Scientist: The target is a DUF1566 domain-containing protein from Tahibacter: MPRQLLAVLLSFLPAIAAQAQEARGMSWGSSSNDATGSGVVFVGCHGLPRSAQGGCDAYQGDTDCRLALPLLCISVDGRPRPGGLITAGKGHAMPADFYAGWAAGEVRAGWRVAGLRLRSRAAADALCATQFGNGWRLAEFHDGVREGSGENGVPASHGGWAFYANGALAQDTRYWVANFDTAANCWDKSAVQQMPQISR

The starting minibinder is: MIDYEEIMRKIRRAKNREELKELYREVDKEFNKVAYDSMKKDNDDDDGDSGELEEQIEMLEEMLDAIEEKLAKFK

Computed backbone of the complex, before any changes:
């Protein structure tokens, strides 16, 4: 083994340490609680308030996992979309209704937890179920995509980024939300942080 | 201020889910504070002793894990 290979491995240590210090996850914001007057909330990755980095990152996460945010908990029960639901372009790159659909359920703000506590999909889902009962789980990037297009009279929506649901959410905080297709969750970084936390 | 031995004793003695949920909220609030303080210390480039915060985080996680485990048993 050439000594140059060993030196290359040592030069990567600072990058690993920096990544471990900046574990980030995906958070969403609420864009409107009362846009329809039907007890409907619109929530999405680009919702308000914006993240500290000013954006949404559904691929890597842009929200420090040491921040305490409420869980966005959801229960999907197939309820019909309210009539007269109005979507509006709110300065997103695409109109919200292009990316969003009716999640056929209800959302609630769960306990505020640091993203570090979201150690797996199952653990996050269990926190929602503990607080609100069976059938409640952490909301996911693709909620609002309806299986079996036309069920309950609502066409299949677009995939991801936002959805409508029954509920009311505070608009002065963001919410932890999962993405099962990417490494955008706090627990995706937990494999790097499962080593003993000695002095970071 | 959270006392590890006192909390672990309360977990062991808890008789219902509501007692465990109250304990969870109490410990979680302290965890959130310590995690935030850790983040602030890193961001301010403060080179103070962060080992105490890390030890607190580990201890608080153990308490939260124990509460979650017992909550799962009560349903």
């Amino acid at each position: 083994m050439p000594r140059q290979l060993l030196a290359v491995l040592l030069s990567f240590l600072p990058a690993i340490a920096a990544q471990a210090q900046e574990a980030r996850g995906m958070s969403w914001g609420s864009s409107s609680n009362d846009a329809t007057g039907s007890g409907v909330v619109f929530v999405g990755c680009h919702g308000l308030p914006r993240s500290a980095q000013g954006g949404c990152d559904a691929y890597q996460g842009d929200t420090d996992c040491r921040l305490a945010l409420p869980l966005l908990c959801i229960s999907v029960d197939g309820r019909p979309r309210p009539g007269g639901l109005i979507t509006a372009g709110k300065g997103h790159a695409m109109p919200a209704d292009f990316y969003a659909g009716w999640a056929a359920g209800e959302v609630r703000a769960g306990w505020r937890v640091a993203g570090l506590r979201l150690r797996s999909r199952a653990a996050a889902d269990a926190l929602c179920a503990t607080q609100f009962g069976n059938g409640w789980r952490l909301a996911e990037f693709h909620d609002g995509v309806r299986e079996g297009s036309g069920e309950n009279g609502v066409p299949a929506s677009h995939g991801g980024w936002a959805f409508y649901a029954n509920g009311a959410l505070a608009q002065d905080t963001r919410y932890w939300v999962a993405n099962f297709d990417t490494a955008a969750n706090c627990w995706d970084k937990s494999a790097v942080q499962q080593m003993p936390q000695i002095s970071r | 201020m959270i006392d590890y031995e006192e909390i672990m004793r309360k977990i062991r003695r808890a008789k219902n889910r509501e007692e465990l949920k109250e304990l969870y909220r109490e410990v979680d609030k302290e965890f959130n504070k310590v995690a935030y303080d850790s983040m602030k210390k890193d961001n301010d480039d403060d080179d103070g002793d962060s080992g105490e915060l890390e030890e607190q985080i580990e201890m608080l996680e153990e308490m939260l894990d124990a509460i979650e485990e017992k909550l799962a048993k009560f349903k």

Colleague: All structures and binding outcomes here are computed, with no experiment behind them.

Scientist: The binder starts without a reliable pose, so its contacts are unknown. What does Ser50Asp/Leu64Trp/Leu71Tyr, in its third helix, do to the strength of the complex?

Colleague: It is predicted to weaken it. The pose remains uncertain, so contacts cannot explain why.

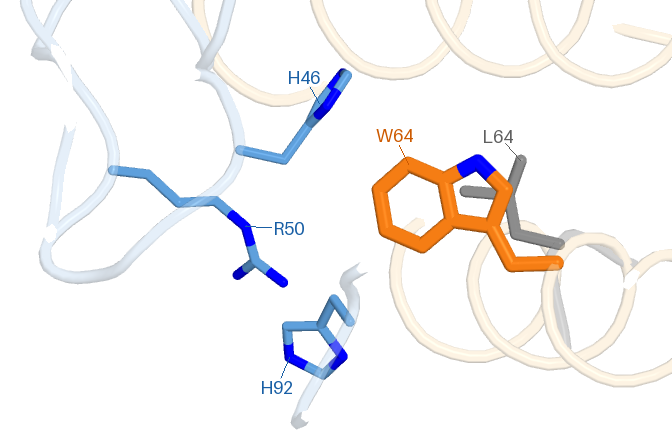
Leu64Trp with target His46, Arg50 and His92, the old binder overlaid on the new pose; old side chains are gray, new ones orange and target residues blue. Each close-up shows one of several predicted models, with close polar atoms joined by dashes; the text counts only contacts that most of the models share.

Scientist: Does Leu64Arg alone, again with no known contacts, tighten or loosen the modelled complex?

Colleague: It loosens it. Trading a hydrophobic side chain for a positive one still yields no dependable placement.

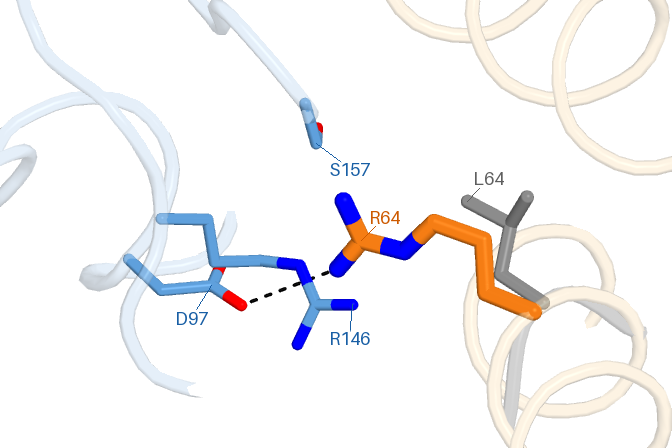
Leu64Arg with target Asp97, Arg146 and Ser157.

Scientist: Does Arg25Gly/Glu61Asp/Asp65Tyr, across the still unplaced second and third helices, impair binding?

Colleague: Yes, predicted binding suffers, and no pose settles. Glycine might destabilize the second helix, but the changes cannot be separated.

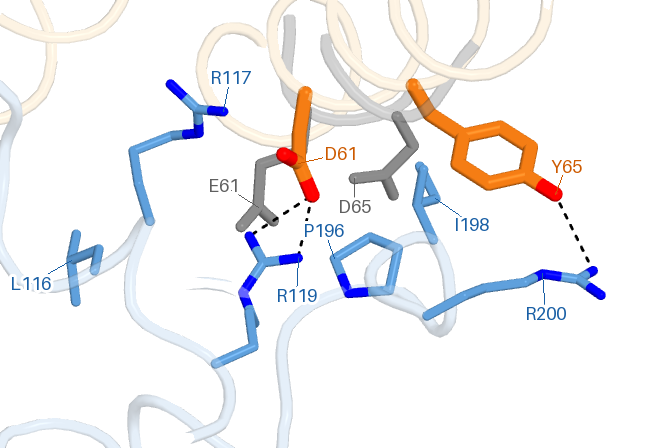
Glu61Asp and Asp65Tyr with target Leu116, Arg117 and Arg119.

Scientist: Lys21, in the second helix, has no established partner either. Does Lys21Ile strengthen the binder's hold?

Colleague: Yes, the predicted hold is stronger, and this becomes the baseline. A credible pose appears, with Ile21 against target Trp111 and Thr130. A branched hydrocarbon probably suits the tryptophan ring and threonine methyl group better than a flexible, charged lysine.

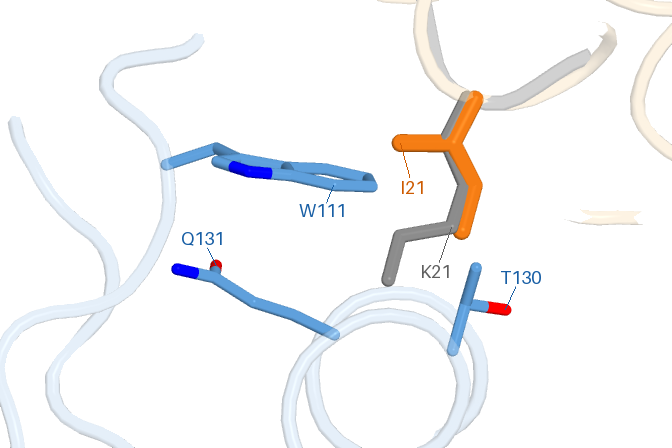
Lys21Ile with target Trp111, Thr130 and Gln131.

Scientist: Binder Met39 lies against the target's loop at Asp64, Arg66 and Leu67, while Leu71 grazes target Thr130. What is expected of Met39Gly/Leu71Met?

Colleague: Binding is likely much worse than the baseline, and the pose becomes unreliable. Glycine leaves no side chain to cover that loop, though Leu71Met could contribute.

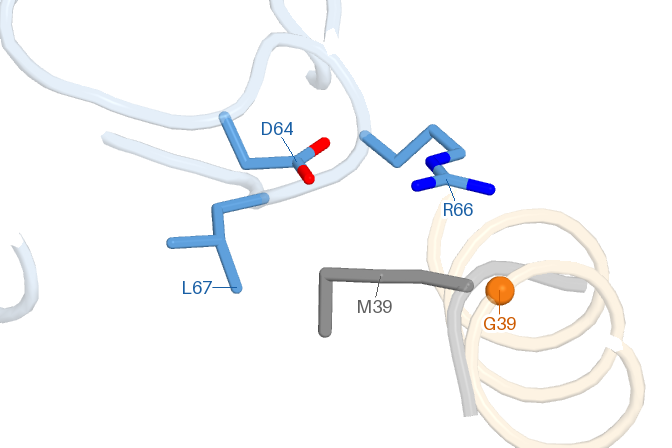
Met39Gly with target Asp64, Arg66 and Leu67.

Scientist: Tyr4 in the binder's first helix and Asn43 in its second make no lasting target contact. What does Tyr4Lys/Asn43Glu do to the complex?

Colleague: It strengthens the predicted complex, and both changes carry forward. Neither new residue engages the target steadily, so contacts don't explain the gain.

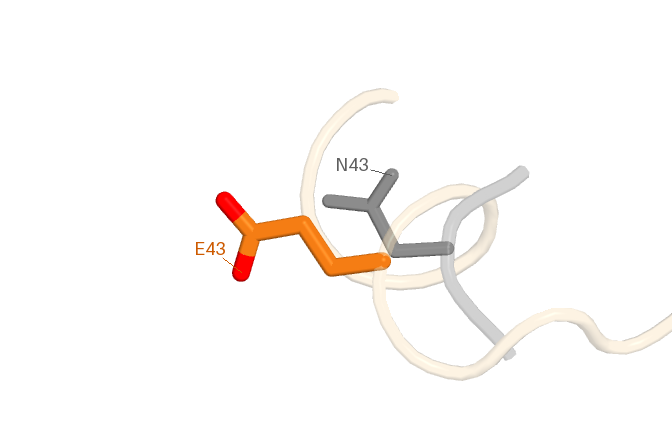
Asn43Glu, with no target residue close enough to draw.

Scientist: Binder Met39 now rests on target Asp64 and Arg66, and Asp47, in a binder loop, has no regular partner. Does Met39Lys/Asp47Glu tighten or loosen the modelled complex?

Colleague: It loosens it greatly, leaving no trustworthy pose. This baseline may be sensitive to changes at the loop contact, but either change could be responsible.

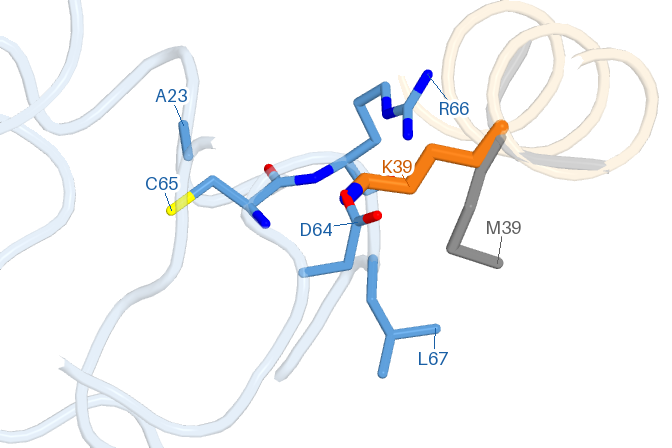
Met39Lys with target Asp64, Arg66 and Leu67.

Scientist: Tyr24, in the binder's second helix, sits against target Trp111 and Leu127. Does Tyr24Phe impair binding?

Colleague: Yes, severely in the prediction, and the pose is no longer dependable. Only a hydroxyl is removed, and no hydrogen bond to the target accounts for the loss. This baseline may simply be fragile.

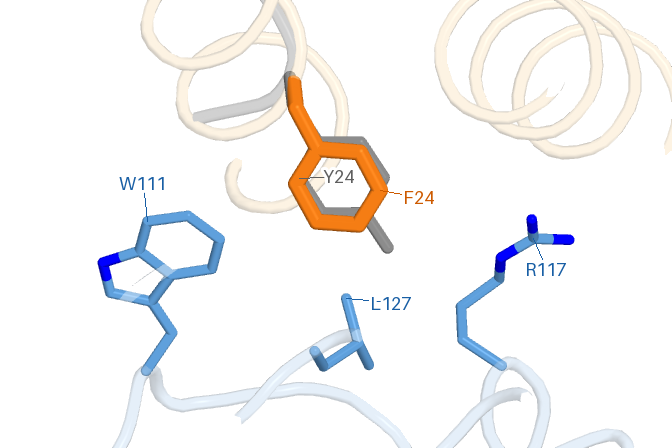
Tyr24Phe with target Trp111, Arg117 and Leu127.

Scientist: Binder Ile21 meets target Trp111 and Thr130, and binder Leu64 leans on target Arg117. Does Ile21Val/Leu64Ser strengthen the hold?

Colleague: No, predicted binding gets far weaker, with no clear placement. Both side chains shrink, which plausibly removes hydrophobic packing at two places at once.

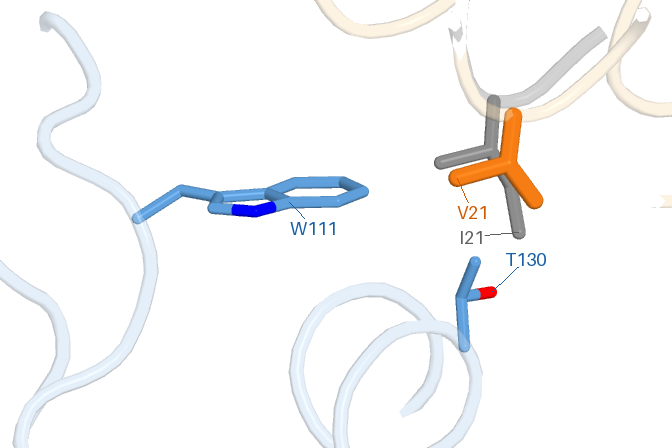
Ile21Val with target Trp111 and Thr130.

Scientist: Along the binder's second helix, Arg17 brushes target Thr130, Asp28 skims target Arg112 and Val113, and Phe31 nestles against target Ala114, Leu116 and Arg117. What is expected of Arg17Gln/Asp28Tyr/Phe31Leu?

Colleague: Likely a large drop from the baseline, with the pose in doubt. Tyrosine may crowd the target's strand, or leucine may cover less surface than phenylalanine, but no change is isolated.

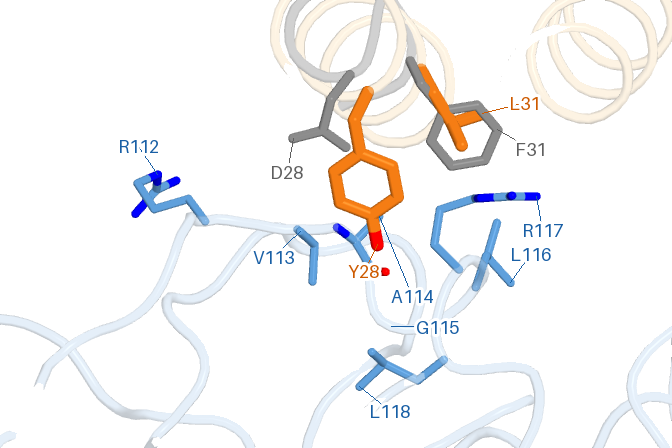
Asp28Tyr and Phe31Leu with target Arg112, Val113, Ala114, Leu116 and Arg117.

Scientist: What does Met39Lys alone do, replacing the methionine against target Asp64 and Arg66?

Colleague: It sharply weakens the predicted complex and unsettles the pose, so it does harm here without Asp47Glu. A positive charge near target Arg66 may be more than this baseline can absorb.

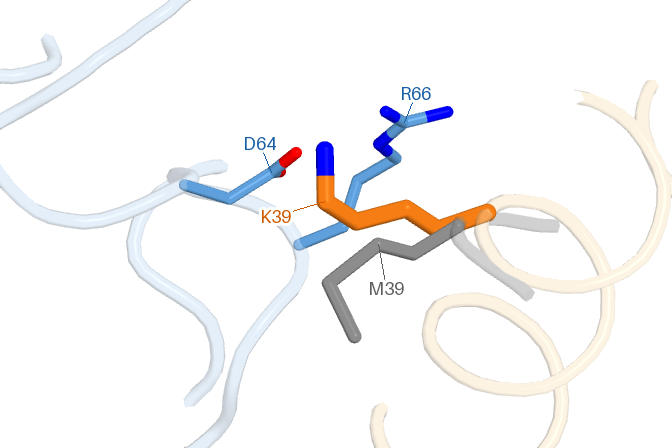
Met39Lys with target Asp64 and Arg66.

Scientist: Binder Arg25 lies along target Trp111, and Met39 has those same loop contacts. Does Arg25Met/Met39Glu tighten or loosen the modelled complex?

Colleague: It loosens it drastically, and no firm pose survives. Designs with either charge at binder position 39 have now fared badly, suggesting this baseline prefers methionine's neutral packing, although Arg25Met clouds the comparison.

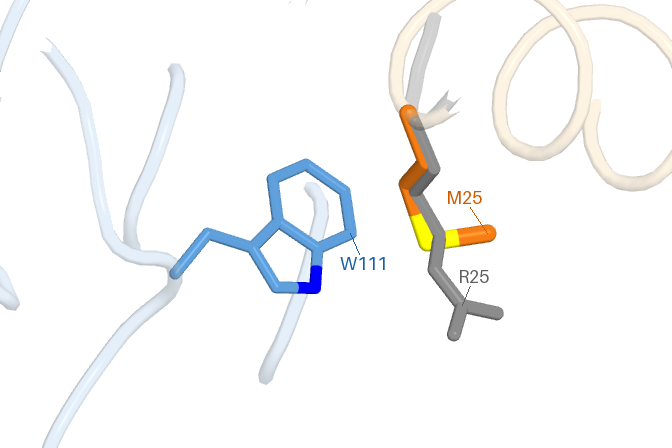
Arg25Met with target Trp111.

Scientist: Late in the binder's second helix, Ser38 just reaches target Arg66, and Asp42 forms a salt bridge with it. Does Ser38Tyr/Asp42Glu impair binding?

Colleague: Yes, predicted binding falls steeply, and the placement becomes uncertain. The negative charge remains, so size is the likelier problem: a bulky ring or a longer acid may fit poorly around that arginine.

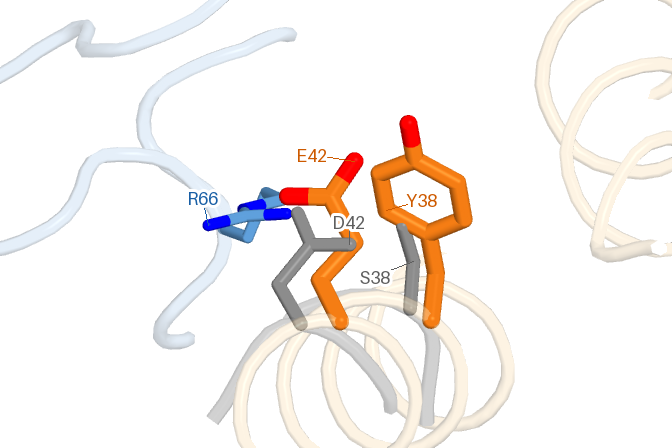
Ser38Tyr and Asp42Glu with target Arg66.

Scientist: Binder Arg25 rests on target Trp111, Asp28 lightly touches target Arg112 and Val113, and Glu61 forms salt bridges with target Arg117 and Arg119. Does Arg25Glu/Asp28Asn/Glu61Ser strengthen the hold?

Colleague: Yes, predicted binding is far stronger, giving a new baseline. Glu25 keeps the packing on target Trp111 and adds a hydrogen bond to it. Asn28 hydrogen-bonds to the backbone of target Arg112, and binder Leu71 settles against target Thr130. Ser61 only grazes the two arginines. The new hydrogen bonds may fix the second helix in place and outweigh the lost salt bridges, but no single change can take the credit.

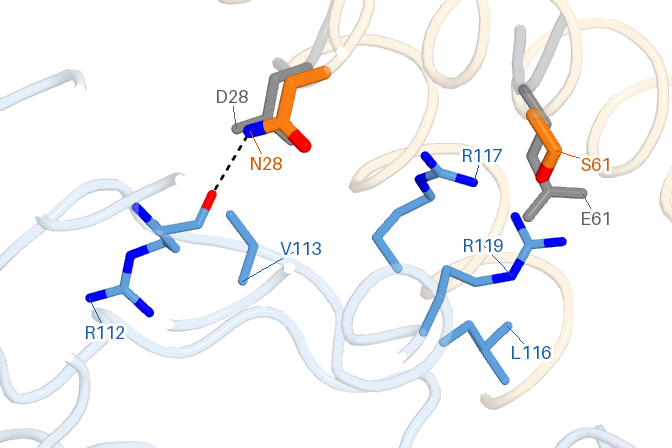
Glu61Ser and Asp28Asn with target Arg112, Val113, Leu116, Arg117 and Arg119.

Scientist: Glu68, in the binder's third helix, makes a salt bridge to target Arg117. What is expected of Glu68Asp?

Colleague: Binding is likely worse than the baseline. Asp68 keeps the bridge and binder Ser61 gains a hydrogen bond to the same arginine, while binder Ile21 loses contact with target Thr130. The shorter side chain may shift the binder or suit the helix less well.

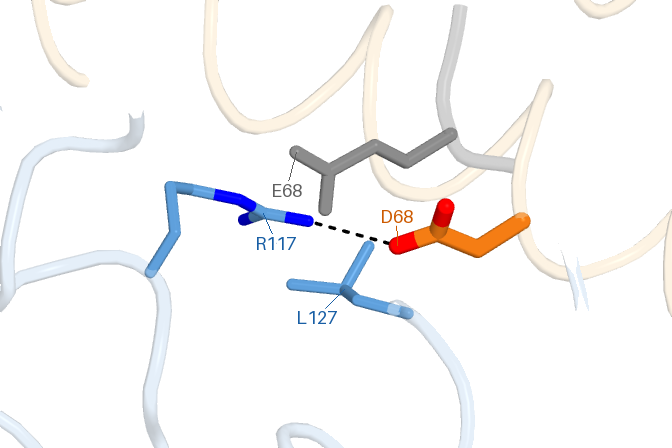
Glu68Asp with target Arg117 and Leu127.

Scientist: What does Glu68Met/Leu71Gln do, given that binder Glu68 pairs with target Arg117 and Leu71 sits against target Thr130?

Colleague: Nothing notable to predicted strength, so the baseline stays. Met68 trades the salt bridge for packing against target Ala126, Leu127 and Thr130, and Gln71 both contacts and hydrogen-bonds to that threonine. Binder Ser61 and Ile21 show the same gain and loss as with Glu68Asp, so Ile21's lost contact hardly explains that decline. Here the new contacts seem to offset the missing bridge.

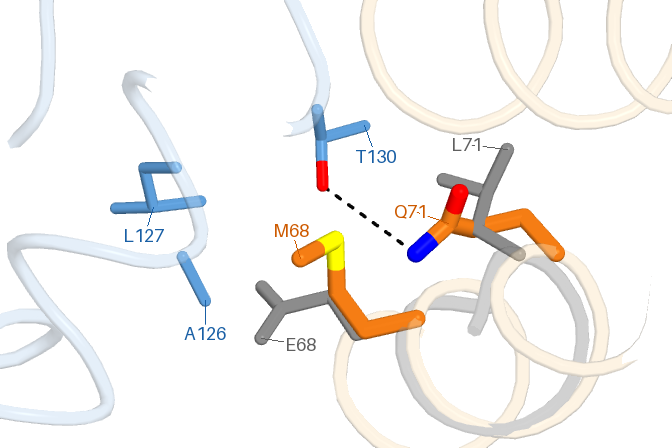
Glu68Met and Leu71Gln with target Ala126, Leu127 and Thr130.

Scientist: Binder Tyr24 contacts target Trp111 and Leu127, and Met39 covers target Asp64, Arg66 and Leu67. Does Tyr24Phe/Met39Lys tighten or loosen the modelled complex?

Colleague: Neither; it is about the same, and the baseline stands. Phe24 and Lys39 keep their predecessors' contacts, and binder Ser61 and Ile21 shift as before. Each change was very damaging alone on the earlier baseline. The interface after Arg25Glu/Asp28Asn/Glu61Ser is probably secure enough to tolerate them.

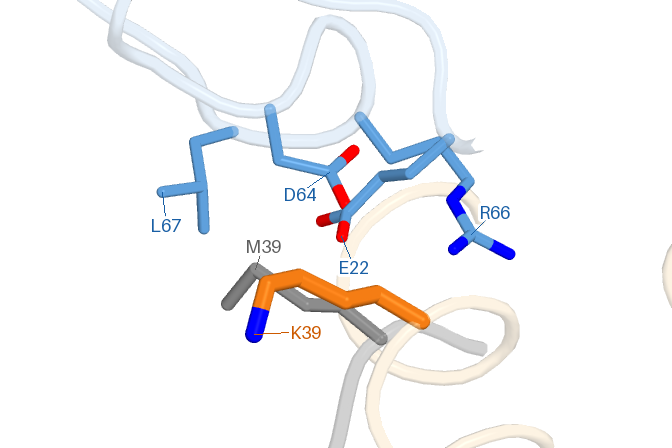
Met39Lys with target Glu22, Asp64, Arg66 and Leu67.

Scientist: Which design is best overall?

Colleague: The one carrying Tyr4Lys/Lys21Ile/Arg25Glu/Asp28Asn/Asn43Glu/Glu61Ser, which has a well-defined modelled interface and is predicted to bind far better than the start: MIDKEEIMRKIRRAKNREELIELYEEVNKEFNKVAYDSMKKDEDDDDGDSGELEEQIEMLSEMLDAIEEKLAKFK

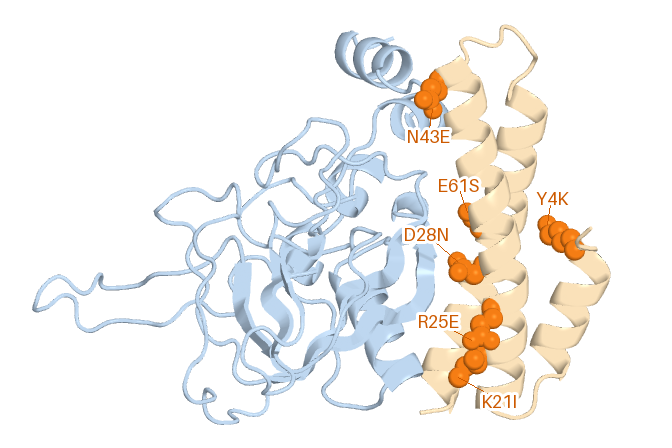
The final complex, with the target pale blue, the binder pale orange and side chains that differ from the start as orange spheres.

Scientist: What does this target want from a binder?

Colleague: The predictions favor a helix laid along the target's strand from Trp111 to Ala114. Around target Trp111, Leu127 and Thr130, they favor hydrophobic isoleucine at binder position 21 and an aromatic ring at 24, with Glu25 hydrogen-bonding to the tryptophan. Binder Asn28 and Asn32 supply amides that hydrogen-bond to the strand's backbone, while Phe31 covers target Ala114, Leu116 and Arg117.

At the target's loop, the favored arrangement has small Ser38 and acidic Asp42 engaging target Arg66, beside a long side chain at binder position 39, most safely methionine. From the third helix, binder Leu64 lies against target Arg117, Asp65 pairs with target Arg117 and Arg119, and Leu71 meets target Thr130. Position 68 does better with a long side chain: glutamate, or methionine alongside Gln71.

The predictions argue against aspartate at 68 and, from combined changes only, against shrinking the binder's hydrophobic contacts or adding bulk at 28 and 38. They also suggest that salt bridges alone are a poor guide, and that a change's cost depends on how secure the rest of the interface is.